Scientist: The target is a glycosyl hydrolase 108 family protein from Pseudomonadota.

Target sequence: MTYRYSVSFIHAIHYLLPAEGGYVNNPHDTGGQTKLGISQRSYPHLNIAALTEDDATEIYYRDFWLKAGCDKLPAGISLAVFDAAVQHGIKPAVQQLQQALAVLDDGVIGPDTLNAVEAFAPQYLFIRLLNRRALTYARIIAVNPTQKAFLSGWFNRLDKLTSAVLEVL

Starting nanobody, numbered sequentially: QVQLAESGGGLVQPGGSLRLSCSASGGYSFIYIMGWYRQAPGKQRELVASIESSLSGDTNYADSVKGRFTISRDNVEKRVYLEMNNLKPEDTAVYYCNALRYNTEYWGQGTQVTVSS

Structure prediction before any mutation:
């Protein structure tokens, strides 16, 4: 028997959907509508106002979970990488994992990355992933402190992520 | 290397509207924040509006422009826009596009906005 969605992904999406919020439509925004973290601009062929949670779930599975290689990662680590992929993009998320593992950070989950994950204590790997996320936030603001208004929301997200990861780690 | 090109500035009467556009080129997909800044003669450059690259596209505005200005972006074309409505003489400035990356930022050359009767 093959499930479309793993237990790890089901847990991750239940964390993610509340974090991305509800429907927003700004008529002056080129992207226009956003629902469940999915914008009309990123998906121009979708009817965002009619987007269901099942629709959003499939988008996150296809375009983030699978593309970031989360299906190949242990529970908890997969969620941390998935959340980073949603916030920062696939390549930066995989590079953060690779940097946490001290392997080549080419942004592609390959055998070397997977072997390193298996050899790493999961609790310590998660702490190193949190440090990579926090360092990214700190460096963005260090370059331009006038953007500091985003910091509070970024760290609130990390706090919620930590709680969700610890449930399954 | 990211290159930014602004357009849409000009002369407008008080109460008028302008739309600024900024295109980003140079092949970077990892710009975390794009924003608009402005600098009037003899003043320091100040943040006007900014938008995150996250899927939700969270925004931030200077108090002086809230309700009048709207920032938006197009990730496919790598553009950011500033819709400026109900313009006032104190909005007169050179407007600069900014792209903020992990370890550096990029600035456009600026476009002049002049609000006068």
């Amino acid at each position: 028997m093959t499930y479309r969605y793993s237990v790890s992904f089901i847990h991750a999406i239940h964390y993610l959907l509340p974090a991305e919020g509800g429907y927003v439509n700004n008529p002056h925004d080129t992207g226009g509508q956003t629902k469940l973290g999915i914008s009309q601009r990123s998906y121009p062929h979708l009817n965002i106002a009619a987007l269901t949670e099942d629709d959003a779930t499939e988008i996150y599975y296809r375009d983030f979970w699978l593309k970031a290689g989360c299906d190949k990662l242990p529970a908890g680590i997969s969620l941390a990488v998935f959340d980073a992929a949603v916030q920062h993009g696939i390549k930066p998320a995989v590079q953060q994992l690779q940097q946490a593992l001290a392997v080549l950070d080419d942004g592609v989950i390959g055998p070397d990355t997977l072997n390193a994950v298996e050899a790493f204590a999961p609790q310590y790997l998660f702490i190193r992933l949190l440090n990579r996320r926090a360092l990214t936030y700190a460096r963005i603001i260090a370059v331009n402190p006038t953007q500091k208004a985003f910091l509070s929301g970024w760290f609130n997200r990390l706090d919620k992520l930590t709680s969700a990861v610890l449930e399954v780690l | 290397q990211v290159q930014l090109a602004e357009s849409g500035g000009g002369l407008v009467q008080p109460g008028g509207s302008l739309r600024l556009s900024c295109s980003a080129s140079g092949g970077y997909s990892f710009i975390y924040i794009m924003g608009w800044y402005r600098q009037a003669p003899g003043k320091q450059r100040e943040l006007v509006a900014s938008i995150e690259s996250s899927l939700s596209g969270d925004t931030n505005y200077a108090d002086s422009v809230k309700g009048r200005f709207t920032i938006s972006r197009d990730n496919v074309e790598k553009r950011v826009y500033l819709e400026m409505n109900n313009l006032k003489p104190e909005d007169t400035a050179v407007y600069y596009c900014n792209a903020l990356r992990y370890n550096t930022e990029y600035w456009g050359q600026g476009t002049q906005v002049t609000v006068s009767s």

Colleague: Every structure and outcome here is a computed prediction, with no affinity measured.

Scientist: The binder's S54 grazes the target's Q87, and L100 in CDR3 rests against the target's I140, V143, N144 and Q147. How would S54→R/L100→H change engagement?

Colleague: Predicted engagement weakens sharply, and no reliable pose emerges. Histidine may suit that partly hydrophobic patch poorly, or arginine may be too bulky.

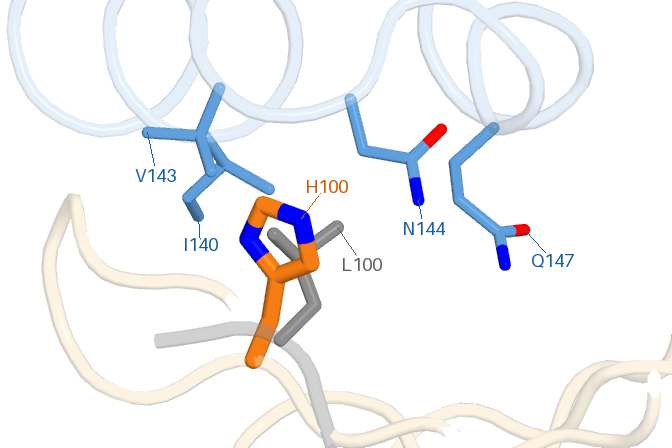
L100→H, overlaid on the earlier pose, near target I140, V143, N144 and Q147, with the old side chain gray, the new orange and target residues blue. Here and below, any dashes link polar atoms that lie close in one sampled model; only those that persist from model to model count as bonds in the text.

Scientist: E105 in CDR3 contacts the target's V143 and hydrogen-bonds to N144. Where does E105→D stand relative to the template, our best design so far?

Colleague: Far behind in predicted binding, with its placement uncertain. Aspartate keeps the charge but is one carbon shorter, so reach probably matters.

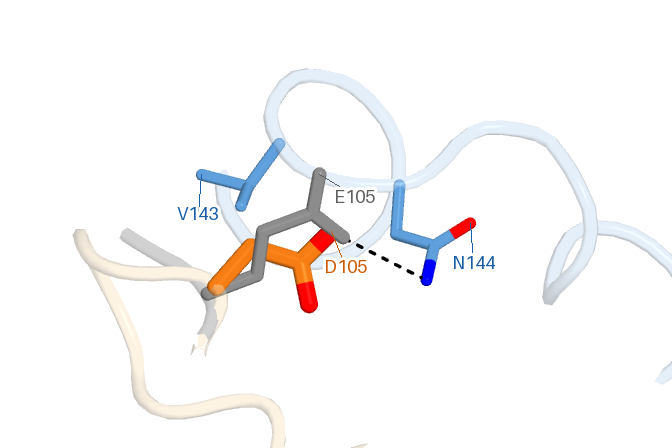
E105→D beside target V143 and N144.

Scientist: I33 in CDR1 sits against the target's Q147, F150 and W154, while S56 in CDR2 skims its E20, T34 and G37. Assume I33→Y/S56→D. Is binding predicted to drop?

Colleague: Yes, steeply, and no convincing complex forms. Tyrosine could crowd the aromatic patch, or aspartate could repel the target's E20.

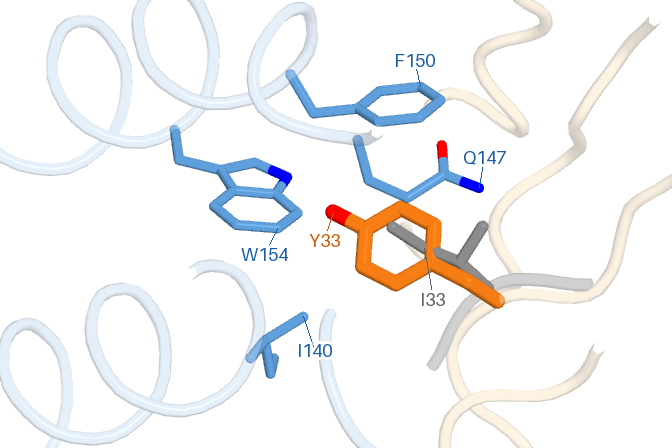
I33→Y, overlaid on the earlier pose, near target Q147, F150 and W154.

Scientist: Y102 in CDR3 touches the target's T136 and R139, hydrogen-bonding to the latter. How does Y102→W look?

Colleague: Poor: predicted binding deteriorates. Tryptophan still lies against R139, but loses the hydrogen bond and the T136 contact, probably costing more than its larger ring offers.

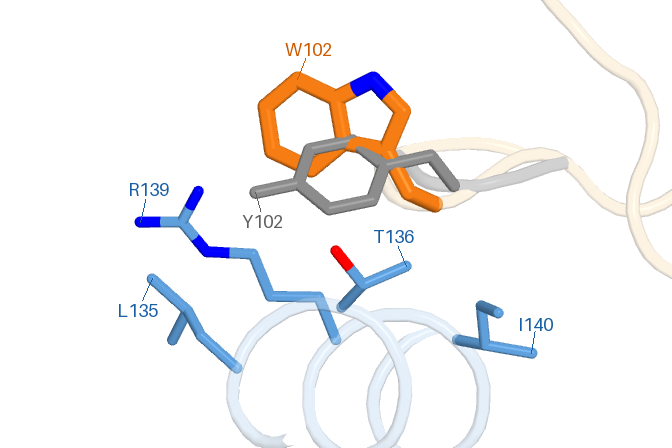
Y102→W beside target T136 and R139.

Scientist: Characterise the effect of Y102→E, replacing that same tyrosine.

Colleague: Favourable: predicted binding improves, and this variant becomes the template. Glutamate contacts both target residues, hydrogen-bonding to T136 and forming a salt bridge with R139. Complementing the arginine's charge seems more useful than covering it with a ring.

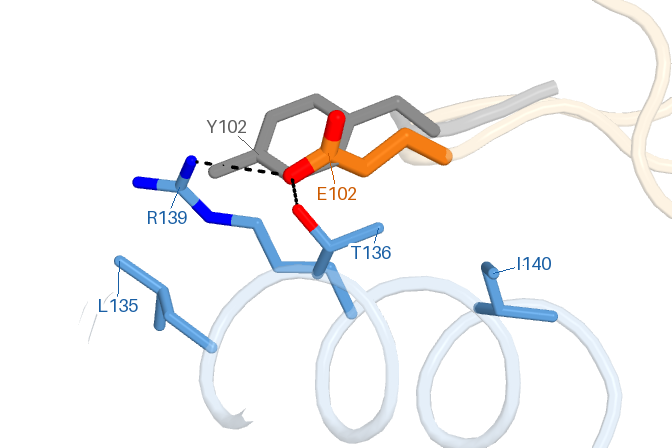
Y102→E beside target T136 and R139.

Scientist: L55 in CDR2 nestles against the target's G37 and F64. How would L55→Y change engagement?

Colleague: It greatly weakens predicted engagement. Tyrosine keeps both contacts and adds the target's S42, so lost contacts don't explain it. A rigid ring may fit less comfortably than leucine.

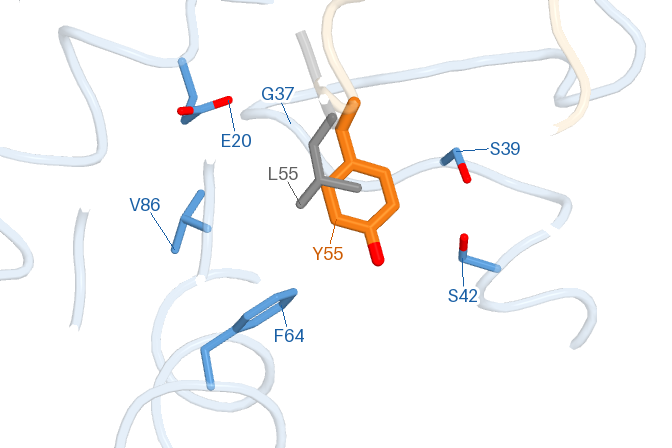
L55→Y among target G37, S42 and F64.

Scientist: E52 in CDR2 contacts the target's F150 and hydrogen-bonds to W154. Where does E52→W stand?

Colleague: About level in predicted binding, so the template stays. Tryptophan spreads across the target's H88, Y137, I140, F150 and W154. Losing the hydrogen bond, along with framework contacts to the target's D29 and T30, may offset that packing.

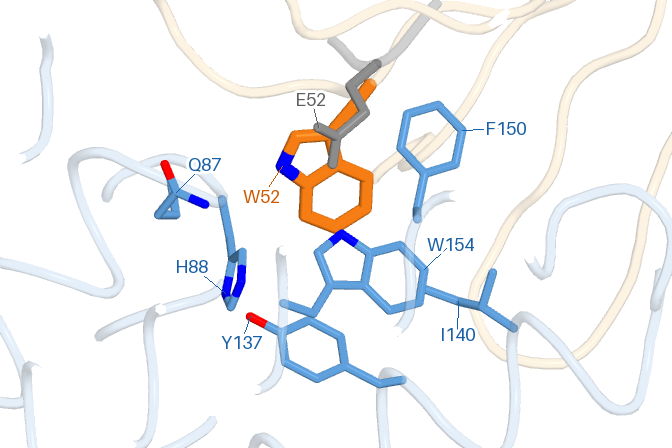
E52→W among target H88, Y137, I140, F150 and W154.

Scientist: The binder's S50 hydrogen-bonds to the target's Q147, and its T104 brushes the target's V143. With S50→N/T104→S, is binding predicted to drop?

Colleague: Yes. Asparagine keeps the bond and adds the target's F150, while serine remains peripheral. However, the binder's D74 loses a salt bridge to target R41, and its L100 leaves target I140. A shifted fit may be responsible, through either mutation.

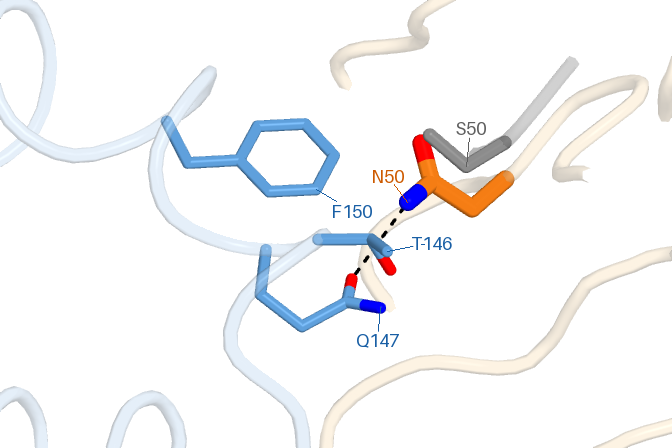
S50→N beside target Q147 and F150.

Scientist: F30 in CDR1 leans on the target's H88 and P92, and E102 pairs with its R139. How does F30→T/E102→W look?

Colleague: Unremarkable: predicted binding is about unchanged, and neither is kept. Tryptophan loses the salt bridge, while threonine meets the target's K91 and the binder's Y32 gains target P92 and Q96. Gains around CDR1 may balance the loss.

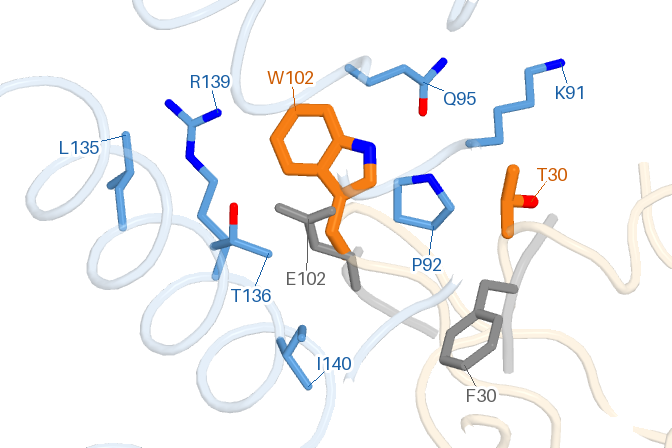
F30→T/E102→W near target K91, P92, T136 and R139.

Scientist: Characterise S29→D/F30→E. The binder's S29 has no stable contact, and F30 still touches target H88 and P92.

Colleague: Favourable: predicted binding improves, and both mutations join the template. Glutamate forms a salt bridge with the target's K91 and hydrogen-bonds to Q95, while aspartate only grazes H88 and P92. Negative charge near the lysine probably helps, though the credit can't be divided.

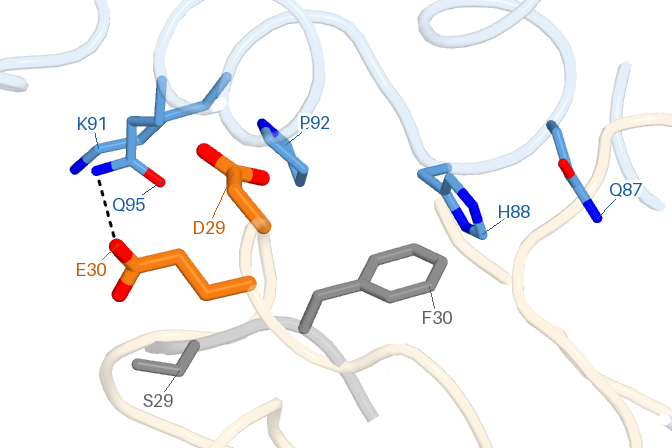
S29→D/F30→E near target H88, K91, P92 and Q95.

Scientist: The binder's L55 now sits among target G37, I38, Y43, Y60 and F64, and E102 holds target T136 and R139. How would L55→F/E102→T change engagement?

Colleague: It weakens predicted engagement. Phenylalanine keeps the packing but loses a backbone hydrogen bond to target S39, and threonine gives up the salt bridge and hydrogen bond. Either could contribute.

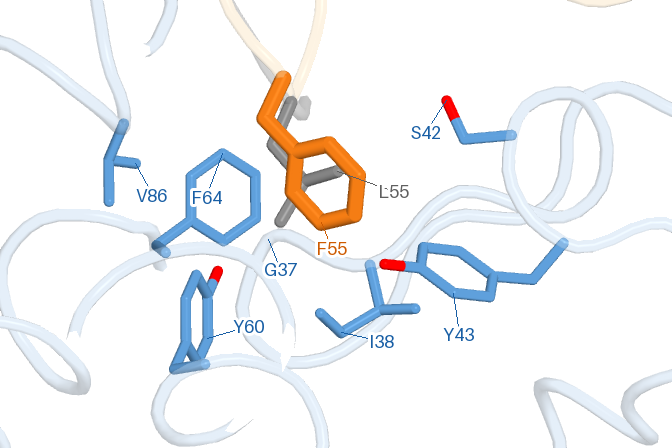
L55→F among target G37, I38, Y43, Y60 and F64.

Scientist: Where does E105→P stand, replacing the glutamate beside target V143 and N144?

Colleague: Far behind in predicted binding, without a trustworthy pose. Proline cannot make glutamate's side-chain hydrogen bond and may also distort CDR3.

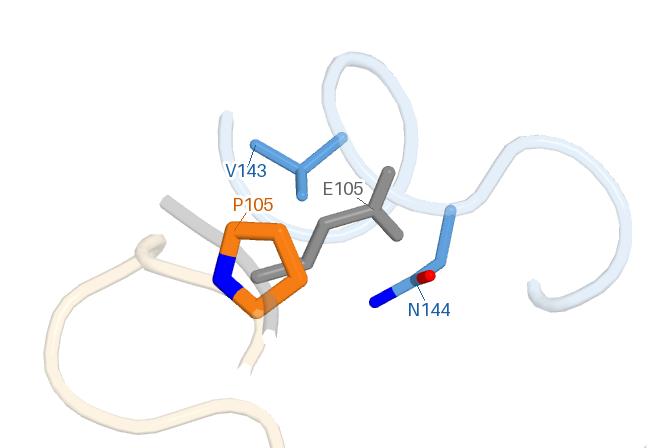
E105→P beside target V143 and N144.

Scientist: In CDR3, R101 and T104 lightly touch the target's I140 and V143, respectively. Assume R101→E/T104→G. Is binding predicted to drop?

Colleague: No, it's predicted to stay about level, and the template stands. Both new residues remain at the fringe, which may explain why even a charge reversal is tolerated.

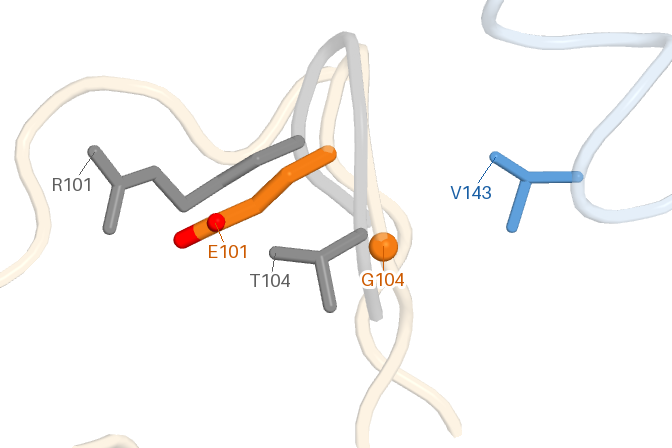
R101→E/T104→G near target V143.

Scientist: The binder's E30 engages target K91 and Q95, and its L55 occupies the pocket by target Y43 and F64. How does E30→G/L55→I look?

Colleague: Unremarkable, with predicted binding about unchanged, so neither is adopted. Glycine loses those interactions, but the binder's D29 takes over the salt bridge, probably compensating. Isoleucine retains target I38, Y43 and F64, suggesting that another branched aliphatic side chain fits.

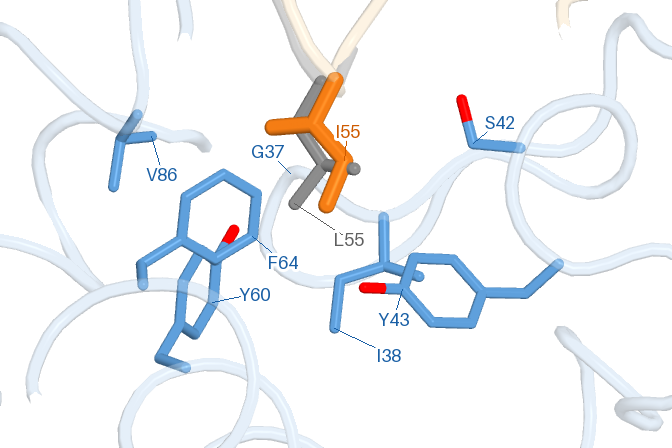
L55→I among target I38, Y43 and F64.

Scientist: Characterise S54→V. This CDR2 serine now contacts the target's Q87, with a hydrogen bond between their backbones.

Colleague: Neutral: predicted binding is essentially unaltered, and serine stays. Valine preserves that bond and meets the target's F64 and H88. The backbone interaction may matter more than which small side chain is present.

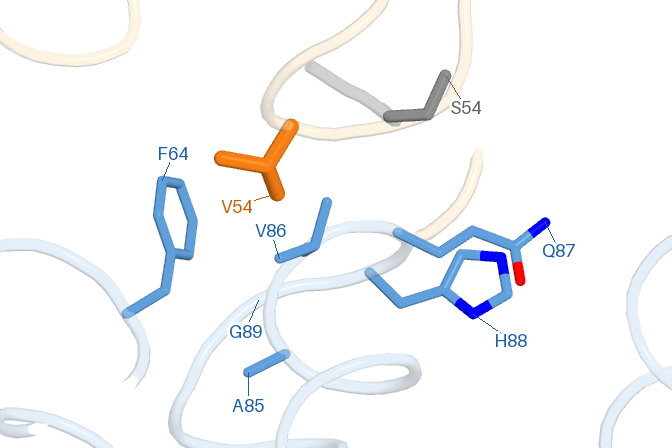
S54→V beside target F64, Q87 and H88.

Scientist: How would S50→N alone change engagement? The binder's serine now touches target F150 as well as bonding to Q147.

Colleague: Predicted engagement stays about the same, as does the template. Asparagine keeps both interactions. The earlier paired loss may therefore involve T104→S, although the template has changed since.

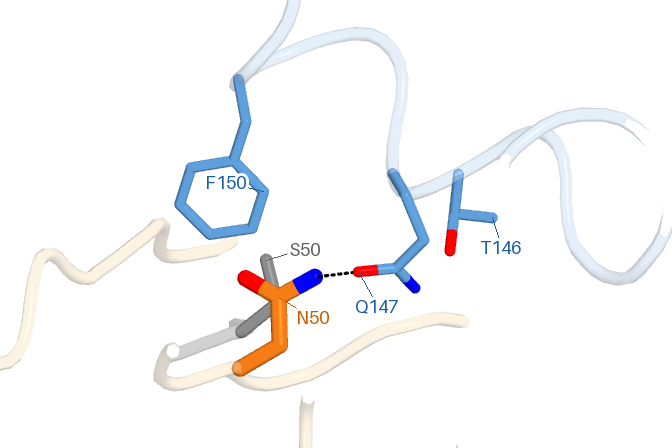
S50→N beside target T146, Q147 and F150.

Scientist: The binder's E102 bonds to target T136 and R139, and its E105 to target N144. Where does E102→S/E105→I stand?

Colleague: Far behind in predicted binding, with no dependable placement. Both carboxylates are gone. Given the other mutations at binder position 105, that loss alone might suffice.

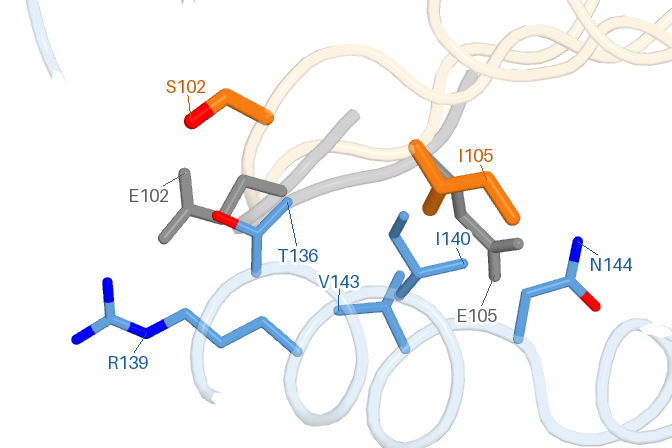
E102→S/E105→I near target T136, R139, V143 and N144.

Scientist: The binder's I33 lies against target Q147, F150 and W154, and its S56 now shares a backbone hydrogen bond with target G37. Assume I33→R/S56→A. Is binding predicted to drop?

Colleague: Yes, heavily, leaving the pose unresolved. Alanine could in principle keep that bond, so I suspect the long, charged arginine in the aromatic patch, but this pair can't establish that.

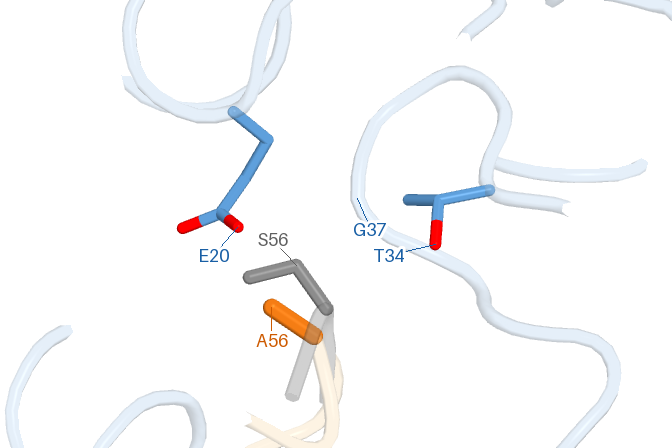
S56→A near target E20, T34 and G37.

Scientist: Which design is best overall?

Colleague: The one carrying S29→D/F30→E/Y102→E. It has a confidently modelled interface and far better predicted binding than the start.

Final sequence: QVQLAESGGGLVQPGGSLRLSCSASGGYDEIYIMGWYRQAPGKQRELVASIESSLSGDTNYADSVKGRFTISRDNVEKRVYLEMNNLKPEDTAVYYCNALRENTEYWGQGTQVTVSS

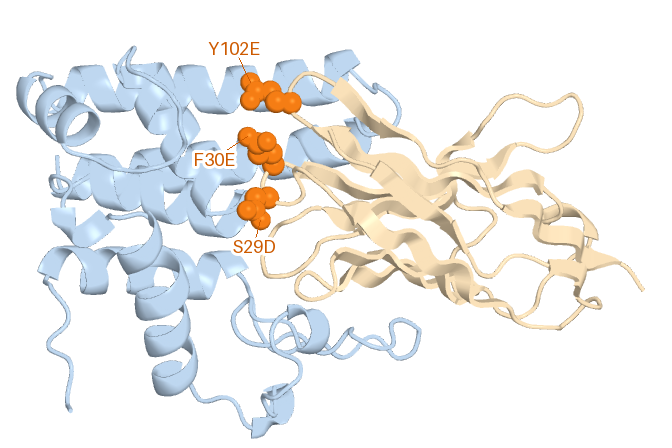
The final complex, with the target pale blue, the binder pale orange and the mutated side chains as orange spheres.

Scientist: What does this target want from a binder?

Colleague: The predictions favour acidic side chains facing two positive target residues: glutamate at binder position 102 for R139, and an acid at 29 or 30 for K91. They also favour keeping glutamate at binder position 105, within reach of target N144.

Hydrophobic contacts appear to suit aliphatic residues: binder L55 near target Y43 and F64, I33 against target F150 and W154, and L100 against target I140 and V143. The latter two are only mutated in pairs, so their importance is less certain. In the model, the backbone of binder residues 54 to 56 and hydrogen bonds from binder Y37, S50 and E52 support this packing.

Binder positions 50, 52, 54, 101 and 104 tolerate some change without predicted gain. The predictions argue against shortening or replacing E105 and against aromatic rings at 55, tyrosine especially, and they suggest caution with bulk or charge at 33. Here, matching charge and fit seems to count for more than adding contacts.